# Fitting a helical minibinder to a basic, loop-rich surface

A surface crowded with lysines and arginines is an awkward place to bind. Water already suits these flexible, charged side chains, so a binder has to compensate for the hydration it strips away. This site, on a MOSC domain-containing protein from Actinomycetota, mixes them with exposed loop backbone and a few uncharged residues.

The target sequence is: MAYLLKIWTKSGRKNHMDSHESIESITGKGLAGCVGGKSKNRQITVLSLKAWSEAQEEIGQQLGPVNRRANFLVDDIDLANSKGKILLVGDLKIEITGETKPCAQMDKLHQGLREALKPHWRGGVTGKILNSCCVTVGDQVNIFD

The starting design is a 75-residue minibinder: QKLFANYSKYSEDKLEAVRDDFENKYYQMLDEVGEVDVDEFVADVKDYDSFKGFTTDEIKEMAEEFIEAAKKENQ

Structure prediction before any mutation:
Amino acid sequence: MAYLLKIWTKSGRKNHMDSHESIESITGKGLAGCVGGKSKNRQITVLSLKAWSEAQEEIGQQLGPVNRRANFLVDDIDLANSKGKILLVGDLKIEITGETKPCAQMDKLHQGLREALKPHWRGGVTGKILNSCCVTVGDQVNIFD
Amino acid sequence: QKLFANYSKYSEDKLEAVRDDFENKYYQMLDEVGEVDVDEFVADVKDYDSFKGFTTDEIKEMAEEFIEAAKKENQ
């Protein structure tokens, strides 16, 4: 059983992520007040804590998942090869549009991190917001065809 | 306004896939880095499936064109 662990949005400040207990989604746009995610196929990004932790174990590190700068951190759910599937977070429906491929920036955090994030979509997924609703930390997460 | 007019030798489907990958990368770099460096942008995408059959020079030219257009769009 998977749960929403963290909600993060990009603030106006460069290296800062705002943490939330709950947030509104906006159909076709993203999360309310987030300054990032302007692409229609990248309205939201979702990271699996298990996938992040596996990458950390491979490189012998314990960098916090906030360093990925995703919007949602979810518990143990398999996001690999999920393009076109629906990720349900509480009442929020997200159409998964592809993987969030790791950038060279990950290697600036720690050499080897980019490569460790490539297998099995460990870098997370991008998605489209399909409905407007309130999402709260602790909401159940499910993935459907 | 369609981009990549000088690359009509490639199919429209292939060029659309390139545009989609460029768009996702552009906004990913803004989100994760705060700016878009052309050389890092190209280095990140050159091995994506959408770019099979393109030379690195072509990818860089197309990336420069895309980045320029995206900057104007956000003014």

Every structure here is computed, and every effect comes from comparing predicted interfaces, with nothing measured. Each step makes several replacements in the incumbent, the best design so far, so its outcome belongs to the whole group.

## Step 1: Lys25Arg and Asp44Asn

The predicted change in binding for Lys25Arg with Asp44Asn is a decrease. In the starting binder, both original residues rest against the target's Cys103, and Asp44 also bonds to the target's Ala104 backbone and Arg114. The variant cannot be placed reliably, but losing the charge that pairs with Arg114 is a plausible cost. The starting design stays.

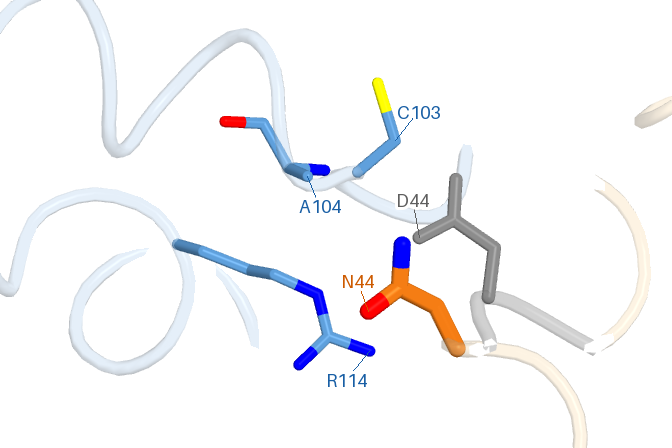
Asp44Asn is shown with the old side chain in gray, the new one in orange, and target residues Cys103, Ala104 and Arg114 in blue. Dashes in these pictures mark polar contacts in a single prediction; a bond that most other predictions lack is treated as absent in the text.

## Step 2: Glu23Ile and Tyr48Ile

With Glu23Ile and Tyr48Ile, predicted affinity falls sharply, and both are dropped. Glu23, on the binder's first helix, hydrogen-bonds to target Ser39, while Tyr48, in a binder loop, lies against target Lys101. The new contacts are uncertain, though isoleucine offers neither a polar tip nor a broad ring.

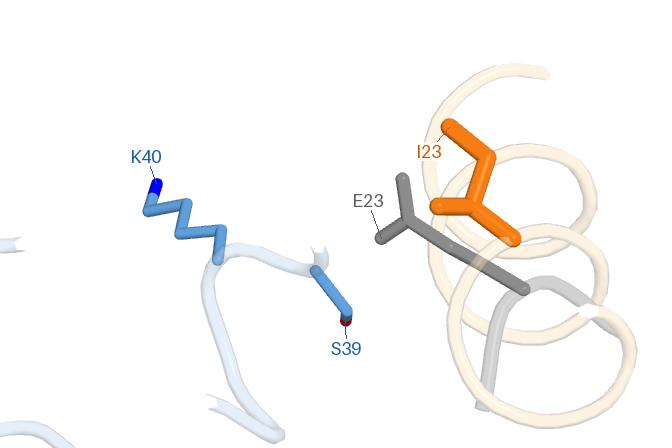
Glu23Ile is shown beside target Ser39 and Lys40.

## Step 3: Asp20Leu, Tyr27His and Asp44Arg

Asp20Leu, Tyr27His and Asp44Arg add up to a large predicted setback, leaving the incumbent in place. The binder's Asp20 only grazes target Asn41, while its Tyr27 covers target Lys38 and Ser39. No dependable arrangement emerges for the variant, but an arginine facing target Arg114 could turn attraction into repulsion.

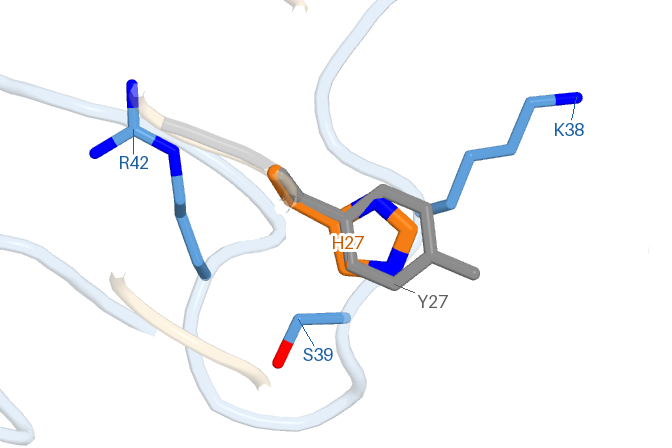
Tyr27His is overlaid on the earlier design's pose, with target Lys38, Ser39 and Arg42.

## Step 4: Tyr27Glu, Glu32Lys and Asp44Glu

The Tyr27Glu, Glu32Lys and Asp44Glu variant is expected to bind far less avidly than the incumbent and is set aside. It removes a packing ring and reverses the charge of binder Glu32, which forms a salt bridge with target Arg68. It also lengthens the acid facing target Arg114. With its placement unresolved, any of these could be responsible.

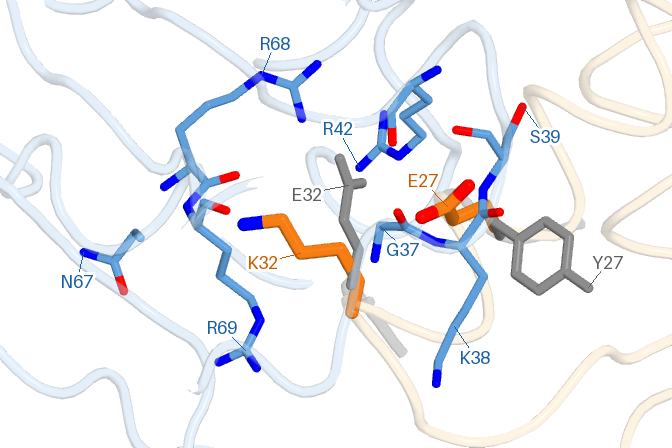
Glu32Lys and Tyr27Glu are overlaid on the earlier pose, near target Lys38, Ser39, Arg42, Arg68 and Arg69.

## Step 5: Asp31Gly and Val33Ile

For Asp31Gly with Val33Ile, the computed change in binding is a large decrease, and neither is kept. Binder Asp31 pairs with target Arg42 and hydrogen-bonds to target Lys10, Gly37 and Arg69; binder Val33 touches target Gln105. The variant's geometry is unclear, but glycine deletes the charge and may loosen the helix.

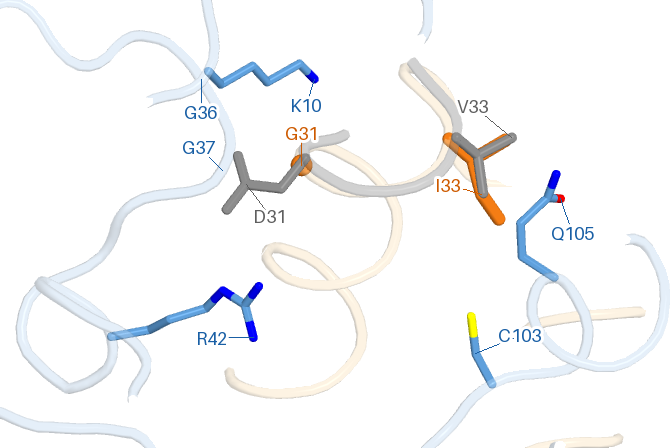
Asp31Gly and Val33Ile appear with target Lys10, Gly37, Arg42 and Gln105.

## Step 6: Glu23Met and Gln28Val

With Glu23Met and Gln28Val, modelled affinity drops steeply, so the incumbent holds. The binder's Gln28 lies against target Arg42 and Cys103 and hydrogen-bonds to the Lys101 backbone. Valine's side chain cannot make that bond, and methionine is a poor partner for target Ser39. Both losses may matter, although there is no trustworthy complex to inspect.

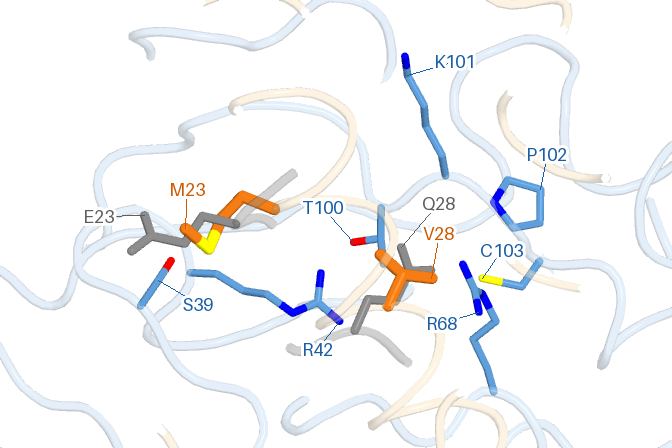
Gln28Val and Glu23Met appear with target Ser39, Arg42, Lys101 and Cys103.

## Step 7: Asp20His, Asn24His and Lys25Met

Taken together, Asp20His, Asn24His and Lys25Met are a predicted improvement, and the variant becomes the incumbent. Where Asp20 hardly reaches the target, His20 meets target Gly98 and Thr126 and hydrogen-bonds to the Glu99 backbone. His24 trades asparagine's bond to target Ser39 for bonds to Arg42 and the Lys101 backbone, and also nestles against target Thr100 and Thr126. Met25 keeps the contact with target Cys103 and adds Lys101.

Nearby, binder Asp21 gains a salt bridge to target Lys101, while binder Asp31 loses its bridge to target Arg42. Broader contact with the target's strands and adjoining loop probably outweighs such losses.

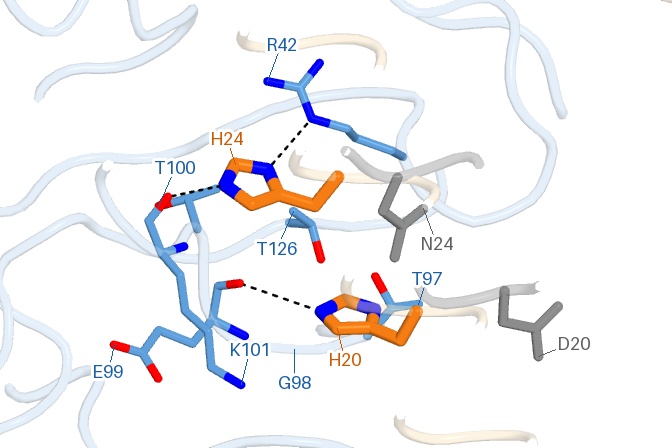
Asn24His and Asp20His are shown with target Arg42, Gly98, Glu99, Thr100, Lys101 and Thr126.

## Step 8: Asp47Gln, Tyr48Met and Ser50Thr

The Asp47Gln, Tyr48Met and Ser50Thr variant is predicted to bind much less tightly than the incumbent and is discarded. In the incumbent's loop, Asp47 pairs with target Arg114 and Lys118. Its neighbor Tyr48 touches both, plus target Lys101, and hydrogen-bonds to the target's Pro102 backbone; binder Ser50 makes little contact. The variant has no clear position, but losing both the acid and the aromatic ring may undo this cluster.

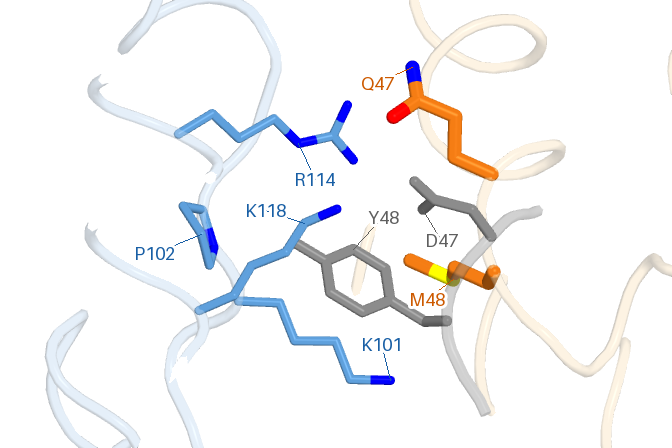
Asp47Gln and Tyr48Met appear with target Lys101, Pro102, Arg114 and Lys118.

## Step 9: Glu23Ser, Asp31Ser and Asp47Glu

Predicted binding shows a large decrease for Glu23Ser, Asp31Ser and Asp47Glu, so none carries forward. The incumbent's Glu23 reaches target Ser39, Lys40 and Asn41, and its Asp31 now pairs with target Lys10 and Arg69. Serines remove both charges, while a longer acid at binder position 47 might approach target Glu115. Without a reliable structure, these remain guesses.

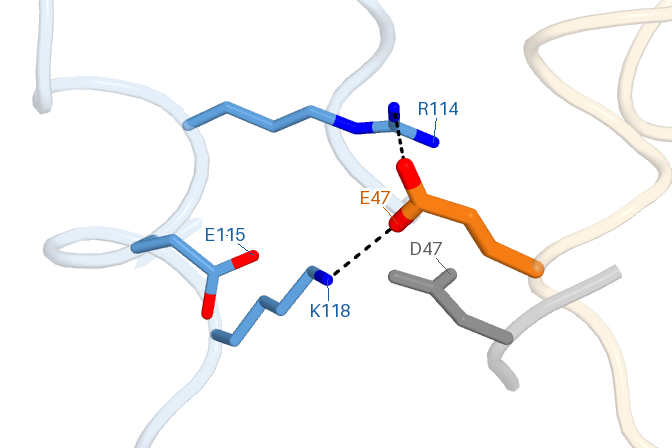
Asp47Glu is shown with target Arg114, Glu115 and Lys118.

## Step 10: His24Phe, Glu32Phe and Asn74Ser

With His24Phe, Glu32Phe and Asn74Ser, computed affinity falls a long way, and the incumbent stays. Binder Phe24 touches only target Thr126, giving up histidine's hydrogen bonds. Binder Phe32 exchanges a salt bridge for packing against target Arg68, Arg69, Gln105 and Met106, and Ser74 loses a marginal contact. Because the binder's His20 and Glu23 also shed contacts, disruption around position 24 is a reasonable suspect.

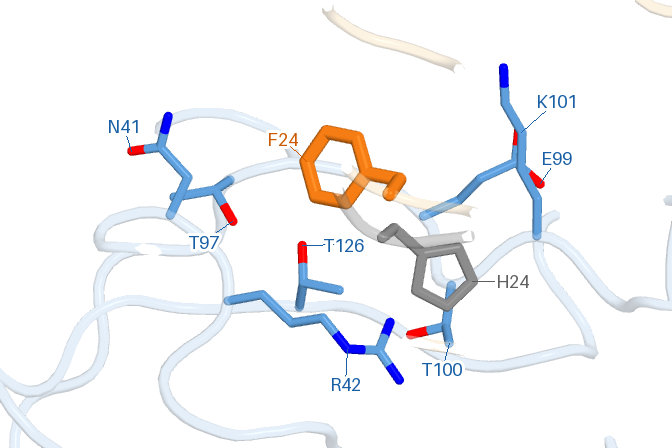
His24Phe is shown with target Arg42, Thr100, Lys101 and Thr126.

## Step 11: Asp47Ser, Tyr48Leu and Ser50Gly

The predicted verdict on Asp47Ser, Tyr48Leu and Ser50Gly is a major setback, and the loop stays as it is. How the variant would sit is unknown. Serine cannot form salt bridges with target Arg114 and Lys118, leucine has no hydroxyl for the target's Pro102 backbone, and glycine may make the loop floppier.

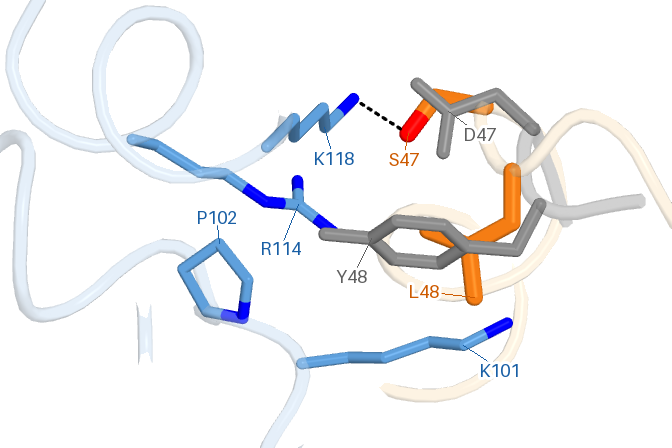
Tyr48Leu and Asp47Ser appear with target Lys101, Pro102, Arg114 and Lys118.

## Step 12: Glu23Asp and Glu32Leu

The Glu23Asp and Glu32Leu variant is expected to bind far more avidly than the incumbent and takes its place. Binder Asp23 keeps the hydrogen bond to target Ser39 but releases Lys40 and Asn41. Binder Leu32 still leans on target Gln105, without glutamate's salt bridge to Arg68.

Contacts are only lost, so they do not explain the gain. Perhaps leucine favors the helix or costs less to remove from water.

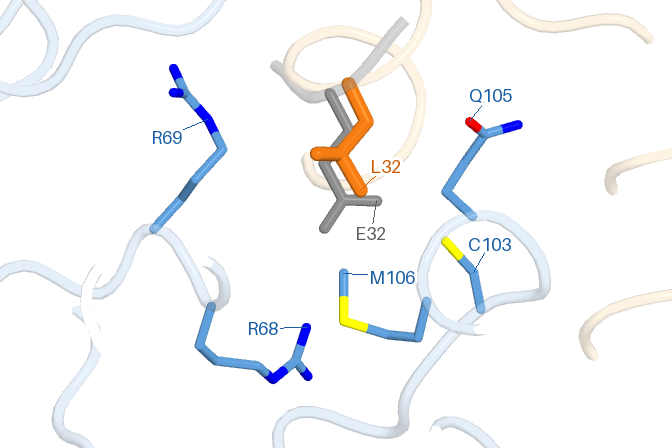
Glu32Leu is shown with target Arg68, Arg69, Cys103, Gln105 and Met106.

## Step 13: Met29Leu, Thr56Glu and Glu61Asp

The modelled change in binding for Met29Leu, Thr56Glu and Glu61Asp is an increase, and all three are kept. Binder Leu29 settles against target Cys103, whereas methionine makes no lasting contact. Positions 56 and 61, on the binder's third helix, remain outside the interface.

Binder Leu32 now reaches target Met106, and binder Glu40 hydrogen-bonds to target Gln105, although binder Asp47 loses its bridge to target Arg114. A snugger fit around Cys103 may explain the gain, but indirect effects from the third helix are possible.

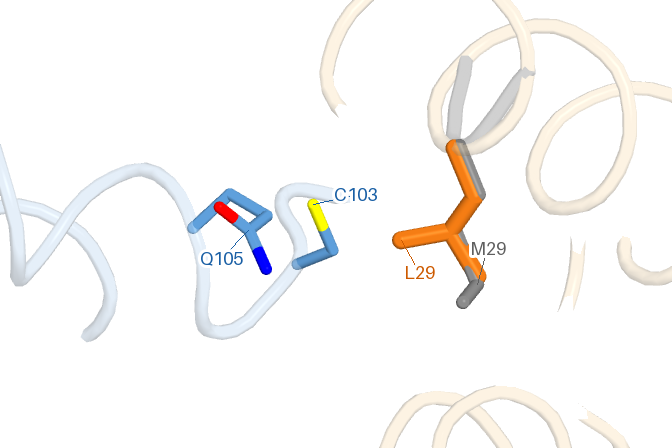
Met29Leu is shown beside target Cys103 and Gln105.

## Step 14: Asp21Phe, Met25Lys and Asp44Glu

With Asp21Phe, Met25Lys and Asp44Glu, predicted affinity plunges, and the set is rejected. Phenylalanine cannot keep the salt bridge to target Lys101, and lysine returns a charge to the position touching target Cys103. Glutamate may be too long to bond to target Ala104 and Arg114 as aspartate does. The variant's placement is too uncertain to check these ideas.

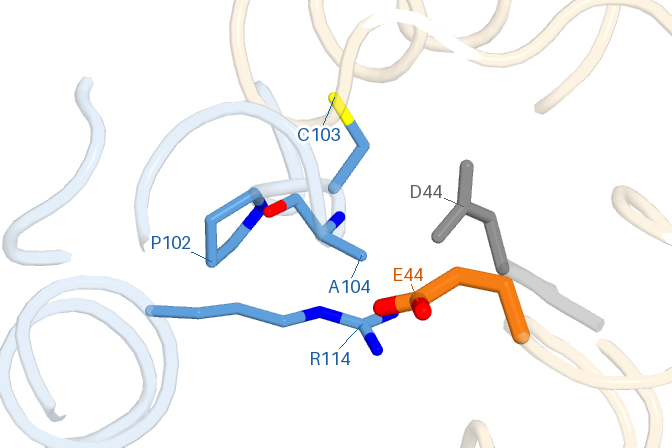
Asp44Glu is overlaid on the earlier pose, with target Pro102, Cys103, Ala104 and Arg114.

## Step 15: Gln28Phe, Asp31Gln and Tyr48Val

Gln28Phe, Asp31Gln and Tyr48Val amount to a severe predicted setback and go no further. In the incumbent, Gln28 hydrogen-bonds to target Arg68 and Lys101, Asp31 pairs with target Lys10 and Arg69, and Tyr48 bonds to target Pro102. No convincing complex emerges, possibly because three polar anchors are disturbed at once.

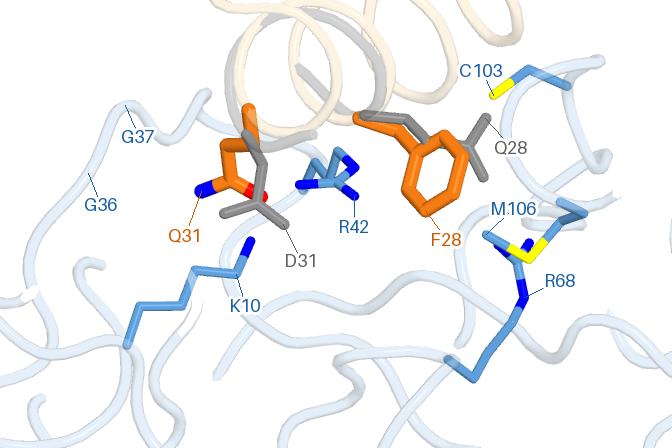
Gln28Phe and Asp31Gln are overlaid on the earlier pose, near target Lys10, Arg42, Arg68 and Cys103.

## Step 16: His24Ser, Met25Ser and Asp44Lys

The His24Ser, Met25Ser and Asp44Lys variant is predicted to bind far more weakly than the incumbent, which remains. Its contacts cannot be assigned. Serines are probably too small to match histidine against target Arg42 and Lys101 or methionine against target Cys103, and lysine would bring a like charge toward target Arg114.

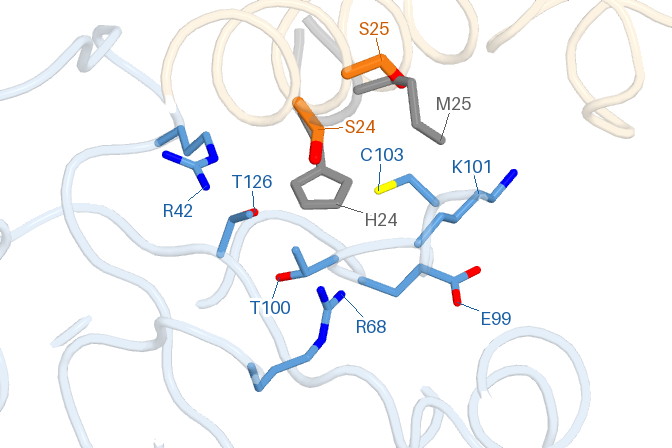
His24Ser and Met25Ser appear with target Arg42, Thr100, Lys101 and Cys103.

## Step 17: Tyr27Phe, Leu32Arg and Tyr48Phe

For Tyr27Phe, Leu32Arg and Tyr48Phe, computed binding shows a decrease, and the incumbent stands. Binder Phe27 retains target Gly37 and Arg42 but loses Lys38. Binder Arg32 gains hydrogen bonds to the target backbone at Asn67 and Arg68, yet sits near Arg68's positive charge. Binder Phe48 keeps target Lys101 but loses Lys118 and the bond to Pro102. Repulsion and the missing hydroxyls could each contribute.

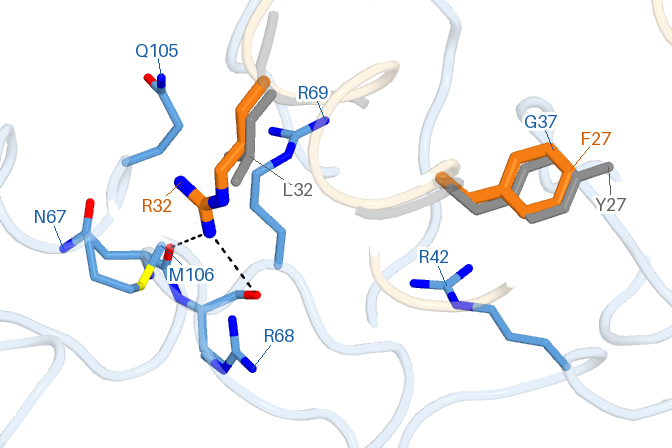
Leu32Arg and Tyr27Phe appear with target Gly37, Arg42, Asn67, Arg68, Gln105 and Met106.

## The resulting design

The best design overall comes from step 13 and is predicted to bind far better than the start. It carries Asp20His, Asn24His and Lys25Met from step 7, Glu23Asp and Glu32Leu from step 12, and its own Met29Leu, Thr56Glu and Glu61Asp.

Its sequence is: QKLFANYSKYSEDKLEAVRHDFDHMYYQLLDLVGEVDVDEFVADVKDYDSFKGFTEDEIKDMAEEFIEAAKKENQ

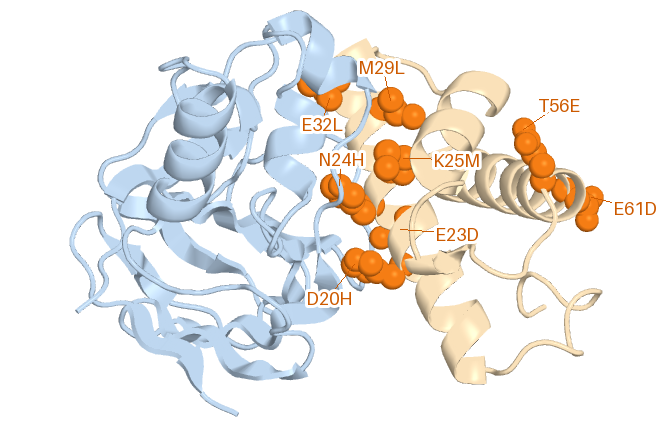
The whole final complex shows the target in pale blue and the binder in pale orange, with side chains that differ from the start as orange spheres.

## What this target wants

The predictions favor a first helix that combines polar anchors with moderate nonpolar bulk, though no replacement is tested alone. On the binder, His20, His24 and Gln28 hydrogen-bond to exposed target backbone, and Tyr27 lays its ring against target Gly37, Lys38 and Arg42. The binder's Met25, Leu29, Leu32 and Val33 cover the uncharged patch formed by target Cys103, Gln105 and Met106.

Around these, the predictions favor short acids on the binder: Asp21 for target Lys101, Asp23 for Ser39, Asp31 for Lys10 and Arg69, and Asp44, on the second helix, for Arg114. Binder position 48 does best with tyrosine, which offers both a ring and a hydroxyl.

The changes to avoid, judging by the predicted losses, are positive charges at binder positions 25, 32 and 44, purely nonpolar side chains at 23, 24, 28 and 48, and removal of the acid at 31. Charge alone seems an incomplete guide: both variants with glutamate at 44 fare far worse, while the largest predicted gain comes with a salt bridge given up at 32.